The target was a variant of the human Werner syndrome protein.

Target sequence: GSSGSSGSSQPVISAQEQETQIVLYGKLVEARQKHANKMDVPPAILATNKILVDMAKMRPTTVENVKRIDGVSEGKAAMLAPLWEVIKHFCQTNSVQTDLFSSTKPQSGPSSG

Starting nanobody, numbered sequentially along the chain: QVQLVETGGGLVQAGGSLRLSCAASGNSPSFVVMGWYRQAPGKQRELVAAIDSDGLALYADSVQGRFTISRDNAKNAVYLQMNSLTPEDTAVYFCNAKRFKGRSSSEFESYWGQGTQVTVSS

This is the structural model for those sequences.
């Protein structure tokens, strides 16, 4: 019989990237709780779990980039500064990239012409 | 100067309802979080409900399903609809509003009303 394609892919992130996101998420949960205690508000008012998951994936480090996460308004963005500082520190310490937002940038593709 | 003015407290029979209102007076900034806290005699103040500028509302377990917090950003006002009241809800209720100073969220200002008494009789 003809060989079937086995190349159907699911989006796959490396085991290293999965562990990075898991560890960073845990640090973000901890930072959220610390900041919520200072403000005497429930932690989810500062950032929902979904926002923290997205922050662990995209790793924003600026107010401009944190506002690109779904559910983050201008007012919410100010609440997130302690969290993106955690991201900065974590990523520096672990030598991993920050600010992983898809953007259209000019980029050298295959040269033609 | 920001002043929060609370209205709507009073005496009500168990099972009844009250609606608390709180509005900022003066030239108030936009608040990032508004909320209601309460303090019964001899007890520490506790959070009742909080609401962010986008309308996400969170509640203490003891009031979940009975109380509804809402806000009107244009009026800089926050409301608490309290249904199915019990004598355990008797307390002074305080309005609170928070804003951040500048772009850093590590520094915030918290504003409190003077409180309004809610008394629920059996």
């Amino acid at each position: 019989g003809s060989s079937g394609s086995s190349g159907s892919s699911q989006p796959v992130i490396s085991a290293q990237e999965q562990e990075t996101q898991i560890v960073l998420y845990g640090k973000l949960v901890e930072a959220r709780q610390k900041h919520a205690n200072k403000m005497d508000v429930p932690p989810a008012i500062l950032a929902t779990n979904k926002i923290l998951v997205d922050m662990a994936k995209m790793r924003p480090t600026t107010v401009e980039n944190v506002k690109r996460i779904d559910g983050v308004s201008e007012g919410k963005a100010a609440m997130l500064a302690p969290l993106w500082e955690v991201i900065k520190h974590f990523c520096q310490t672990n030598s991993v990239q920050t600010d992983l937002f898809s953007s259209t940038k000019p980029q050298s593709g295959p040269s033609s012409g | 100067q920001v002043q929060l003015v609370e209205t709507g407290g009073g005496l009500v029979q168990a099972g009844g309802s009250l609606r608390l209102s709180c509005a900022a007076s003066g030239n108030s900034p936009s608040f990032v979080v508004m909320g209601w806290y309460r303090q019964a005699p001899g007890k520490q103040r506790e959070l009742v409900a909080a609401i962010d500028s986008d309308g996400l509302a969170l509640y203490a377990d003891s009031v979940q399903g009975r109380f509804t917090i809402s806000r009107d950003n244009a009026k800089n006002a926050v409301y608490l609809q309290m249904n199915s009241l019990t004598p355990e809800d008797t307390a002074v209720y305080f309005c609170n509003a928070k804003r951040f100073k500048g772009r850093s969220s590590s520094e915030f200002e918290s504003y409190w009303g003077q409180g309004t008494q809610v008394t629920v009789s059996s």

All structures and the effects of each change were inferred from computational predictions, not measured.

The first round tested G102K, which seemed to hurt predicted binding severely. The binder's Gly102, in CDR3, had made no lasting contact, yet the lysine variant could not be placed reliably on the target. The contacts did not explain this, and the starting nanobody remained the working design.

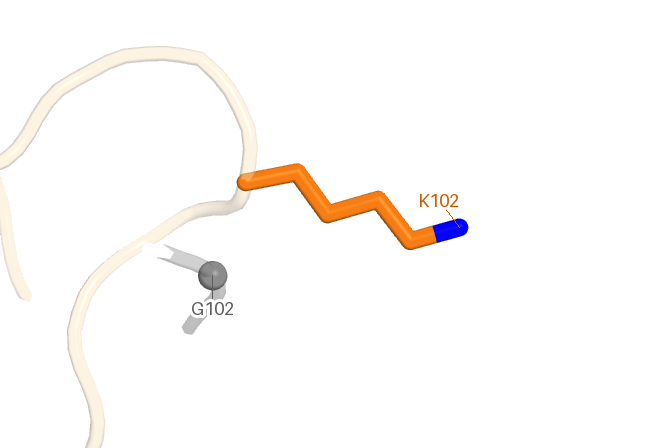
The G102K site, with no target residue close enough to draw; close-ups show the old side chain in gray, the new in orange and target residues in blue. Throughout, dashed lines are the polar contacts of just the one model drawn; the text follows the consensus of the predictions, so the two can differ.

With D54Q, in CDR2, the complex was predicted to be looser than with the working design. Asp54 had hydrogen-bonded to the target's Ser73, and glutamine kept that bond while also resting against the serine. Losing the negative charge may have been the cost in this setting, and the change was dropped.

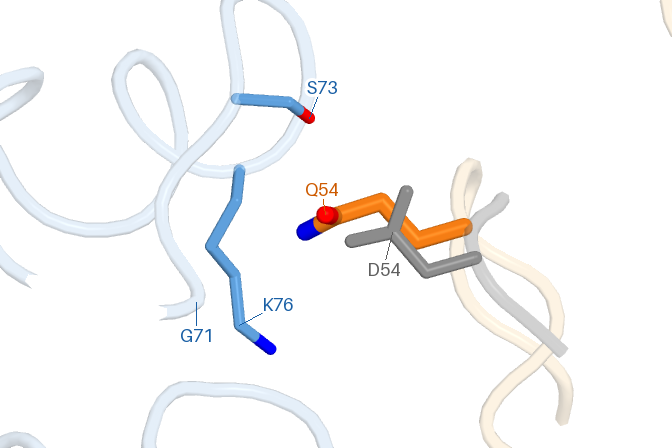
D54Q beside the target's Gly71, Ser73 and Lys76.

The L58I variant, modelled with the target, was seemingly no different as a binder. At this CDR2 position, isoleucine met the target's Pro42, Ala44 and Ile45 just as leucine had, consistent with their similar size and hydrophobicity. Leucine was retained.

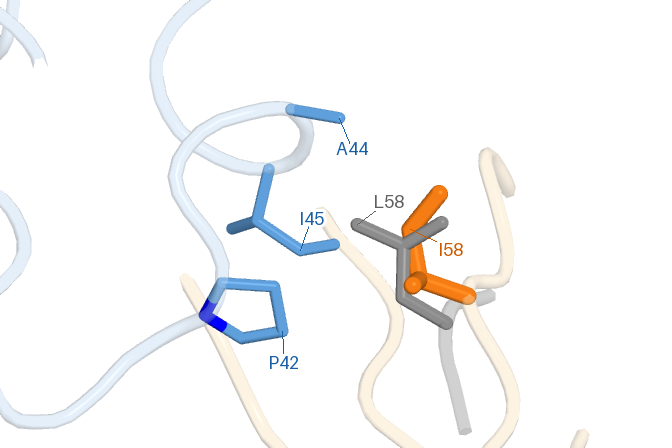
L58I beside the target's Pro42, Ala44 and Ile45.

F100W, in CDR3, was predicted to reduce affinity and was set aside. Both aromatic side chains lay against the target's Met39, Ala78 and Met79. The larger indole gained no new partner and perhaps fitted this nonpolar patch less comfortably.

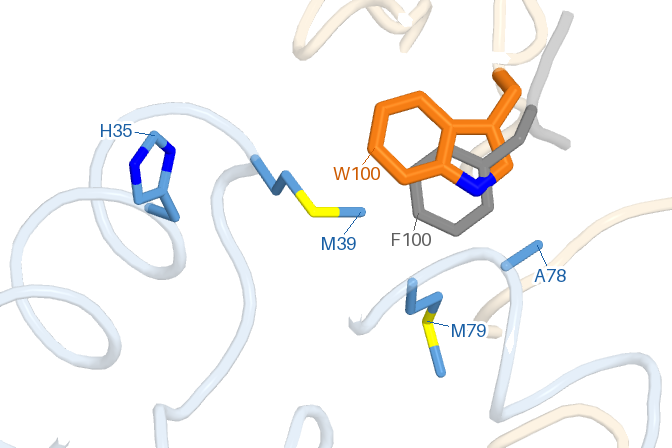
F100W among the target's His35, Met39, Ala78 and Met79.

With L56I/F108R, the modelled binder appeared to bind far less tightly. Leu56, in CDR2, had grazed the target's Ala44, Ile45 and Thr48, while Phe108, in CDR3, had leaned on its Lys38 and Met39. The variant had no dependable binding arrangement and was discarded. Arginine may have been repelled by Lys38, but the two changes were not separated.

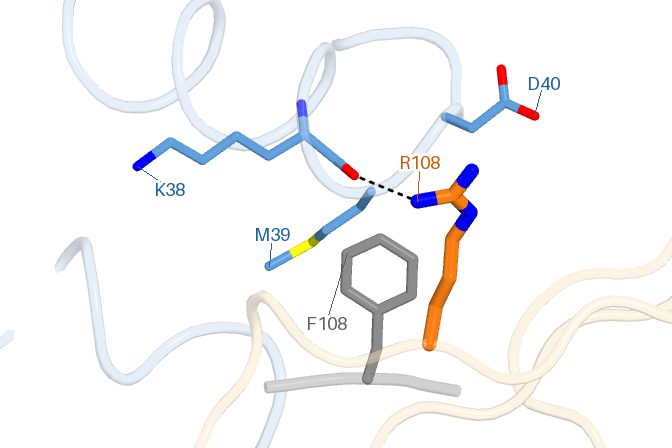
F108R near the target's Lys38, Met39 and Asp40.

In the sixth round, S53D/D54Q seemed to help predicted binding, and this CDR2 pair entered the working design. Ser53 had only brushed the target's Ser73 and Gly75, whereas Asp53 formed a hydrogen bond to Ser73. Gln54 rested against that serine without the bond Asp54 had made, and the binder's Val33 gained contact with the target's Ile45. Since D54Q alone had been unfavorable, the pair may have worked by moving the acidic hydrogen-bond partner one position along.

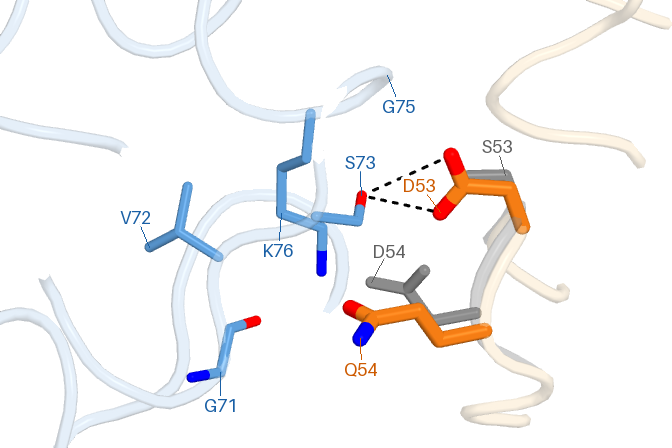
S53D/D54Q beside the target's Gly71, Val72, Ser73, Gly75 and Lys76.

The complex bearing I51Y was predicted to be much looser, so isoleucine stayed. Either side chain at this CDR2 position only skimmed the target's Ile45, although the binder's Leu56 now settled against that residue. These contacts did not account for the loss; the bulky tyrosine possibly disturbed the nanobody's own packing.

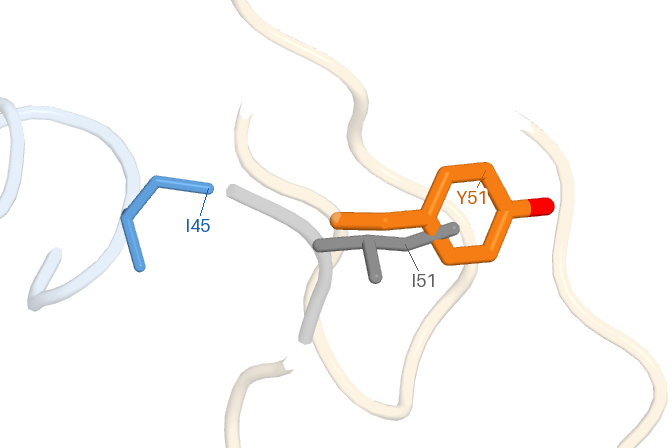
I51Y near the target's Ile45.

The modelled A50F/S104W variant was seemingly a far weaker binder and was not kept. Ala50, in CDR2, had sat against the target's Ile45, and Ser104, in CDR3, had scarcely reached its Ala81. With two large rings in their place, no convincing complex emerged. Crowding was a plausible cause, though either change could have been responsible.

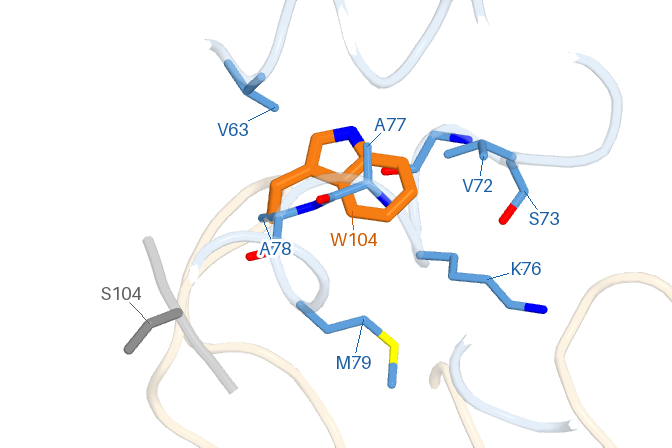
S104W, overlaid on the earlier design's pose, with target residues including Val63, Glu74, Ala77 and Ala78.

K101R was predicted to be neutral for affinity and was not adopted. Neither lysine nor arginine at this CDR3 position held a persistent contact with the target, and the exchange preserved the positive charge.

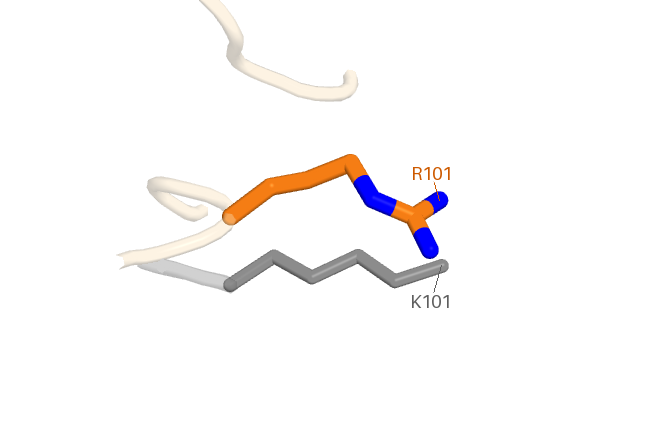
The K101R site, with no target residue close enough to draw.

With Q54D/K101R, the binder was expected to bind less tightly, and the working design stood. Arg101 again found no stable partner, while Asp54 made only glancing contact with the target's Ser73, where glutamine had packed. As K101R alone had been neutral, Q54D was the likelier cause. Aspartate had been preferred at position 54 beside the binder's Ser53, but beside Asp53 the neighboring negative charges may have repelled each other.

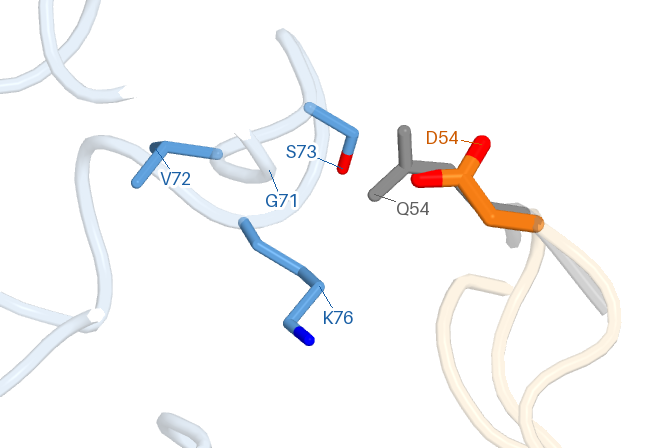
Q54D beside the target's Gly71, Val72, Ser73 and Lys76.

In the eleventh round, L58A seemed to improve predicted binding and was carried forward. Alanine kept leucine's contacts with the target's Pro42 and Ile45 but gave up Ala44, and the binder's Leu56 came to rest on Ile45. Given that the equally bulky isoleucine had made no difference, the smaller side chain may have let CDR2 sit more closely on this hydrophobic surface.

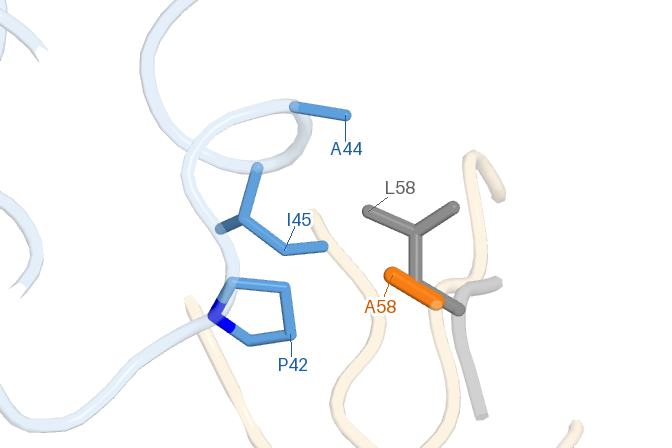
L58A beside the target's Pro42, Ala44 and Ile45.

When G102K was tried again, the predicted complex was about as tight as with the working design, and glycine stayed. Gly102 had lightly touched the target's Ala78, while lysine held no regular contact. The contrast with the first round suggested that tolerance here depended on the rest of the binder, in a way the contacts did not reveal.

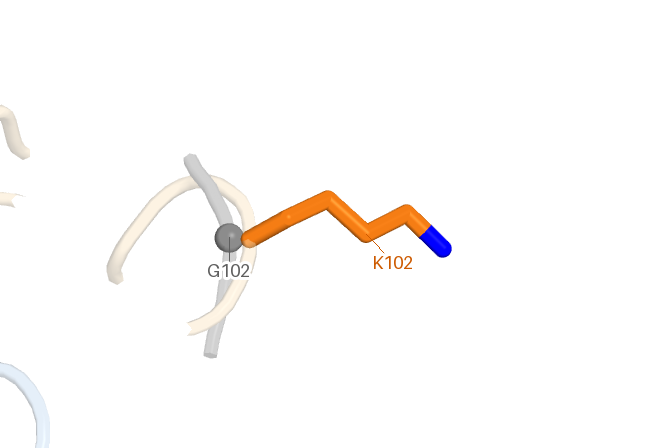
G102K, with no target residue near enough to be shown.

The V33R/S105T variant was, as modelled, a much weaker binder and was rejected. Val33, in CDR1, had bridged the target's Ile45 and Met79, whereas Ser105, in CDR3, had merely brushed its Ala78 and Ala81. The variant's position on the target was uncertain. A long, charged arginine between two hydrophobic residues seemed the more probable culprit, although it was not tested alone.

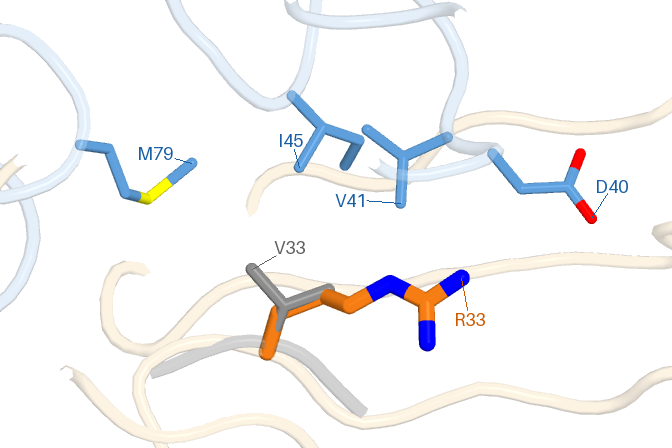
V33R, overlaid on the earlier design's pose, with the target's Asp40, Val41, Ile45 and Met79.

F108E was predicted to enhance affinity and joined the working design. Phenylalanine had lain against the target's Met39, which glutamate hardly reached. The binder's Val32 shifted from the target's Met79 to Lys76, its Asp52 also gained packing against Lys76, and its Lys98 lost packing against Met39. Attraction to the target's nearby Lys38 would fit both this gain and the earlier loss with L56I/F108R, but no such salt bridge was seen.

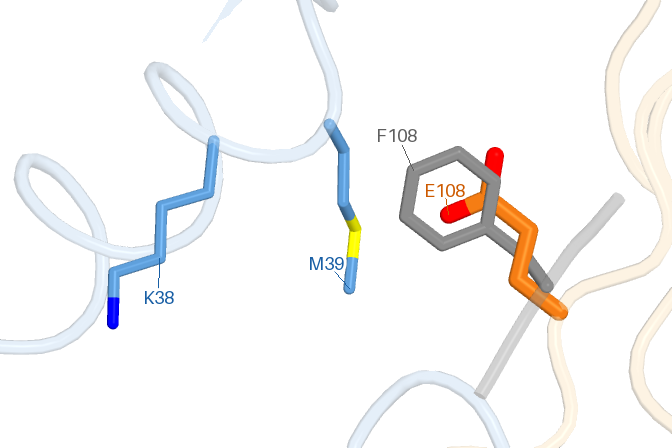
F108E near the target's Lys38 and Met39.

With L56P, the modelled binder appeared to bind about as tightly as before, and leucine was kept. Proline traded leucine's contacts with the target's Ala44 and Ile45 for one with Thr48. The binder's Tyr37, Ala50 and Asp52 also lost packing against the target's Asp40, Pro42 and Lys76, respectively. Why these losses carried no evident cost was unclear.

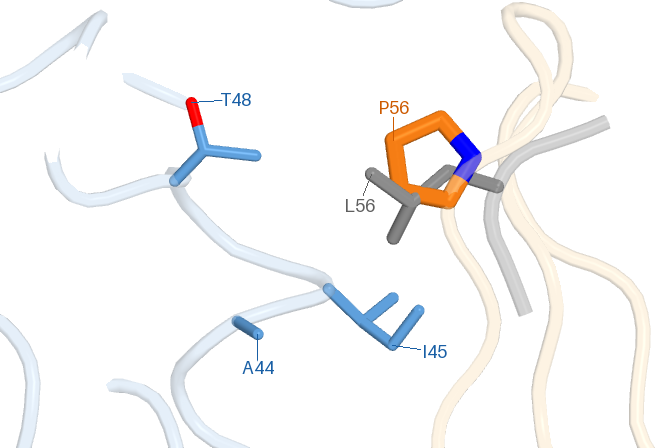
L56P beside the target's Ala44, Ile45 and Thr48.

R103P, in CDR3, seemed to hurt predicted binding and was not retained. Arginine had reached across to lie against the target's Val63, while proline made no sustained contact. The shorter reach, or proline's constraint on the loop backbone, could have explained the loss.

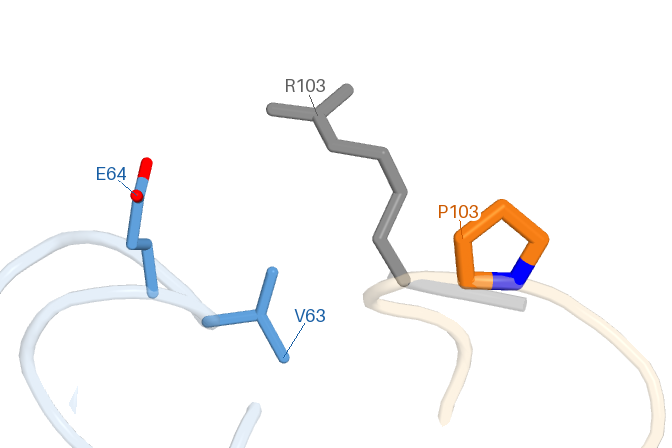
R103P near the target's Val63 and Glu64.

The best design overall carried S53D/D54Q/L58A/F108E. It was predicted to bind far better than the starting nanobody, through a confidently modelled interface.

Final sequence: QVQLVETGGGLVQAGGSLRLSCAASGNSPSFVVMGWYRQAPGKQRELVAAIDDQGLAAYADSVQGRFTISRDNAKNAVYLQMNSLTPEDTAVYFCNAKRFKGRSSSEEESYWGQGTQVTVSS

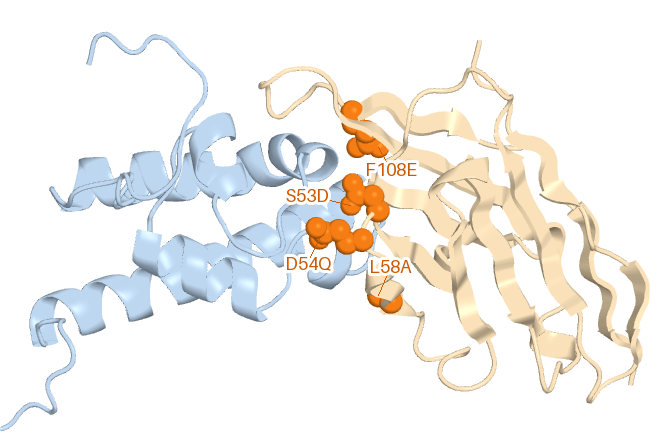
The final complex, with the target in pale blue, the binder in pale orange and side chains that differ from the start as orange spheres.

Taken together, the predictions favored compact nonpolar side chains over the target's Pro42, Ile45 and Met79, supplied by the binder's Val33, Leu47, Ala50 and Ala58. At position 100, phenylalanine suited the target's Met39, Ala78 and Met79 better than tryptophan did. Polar contacts surrounded this core: the binder's Tyr37 and Lys98 hydrogen-bonded to the target backbone at Asp40 and Met39, and its Arg45 and Asp52 formed salt bridges with Asp40 and Lys76, respectively.

The predictions also preferred Asp53 paired with Gln54 opposite the target's Ser73, along with glutamate at binder position 108 and arginine over proline at 103. They disfavored aspartates at both 53 and 54, tyrosine at 51 and, on the evidence of paired changes only, arginine at 33 or 108 and large aromatic rings at 50 and 104.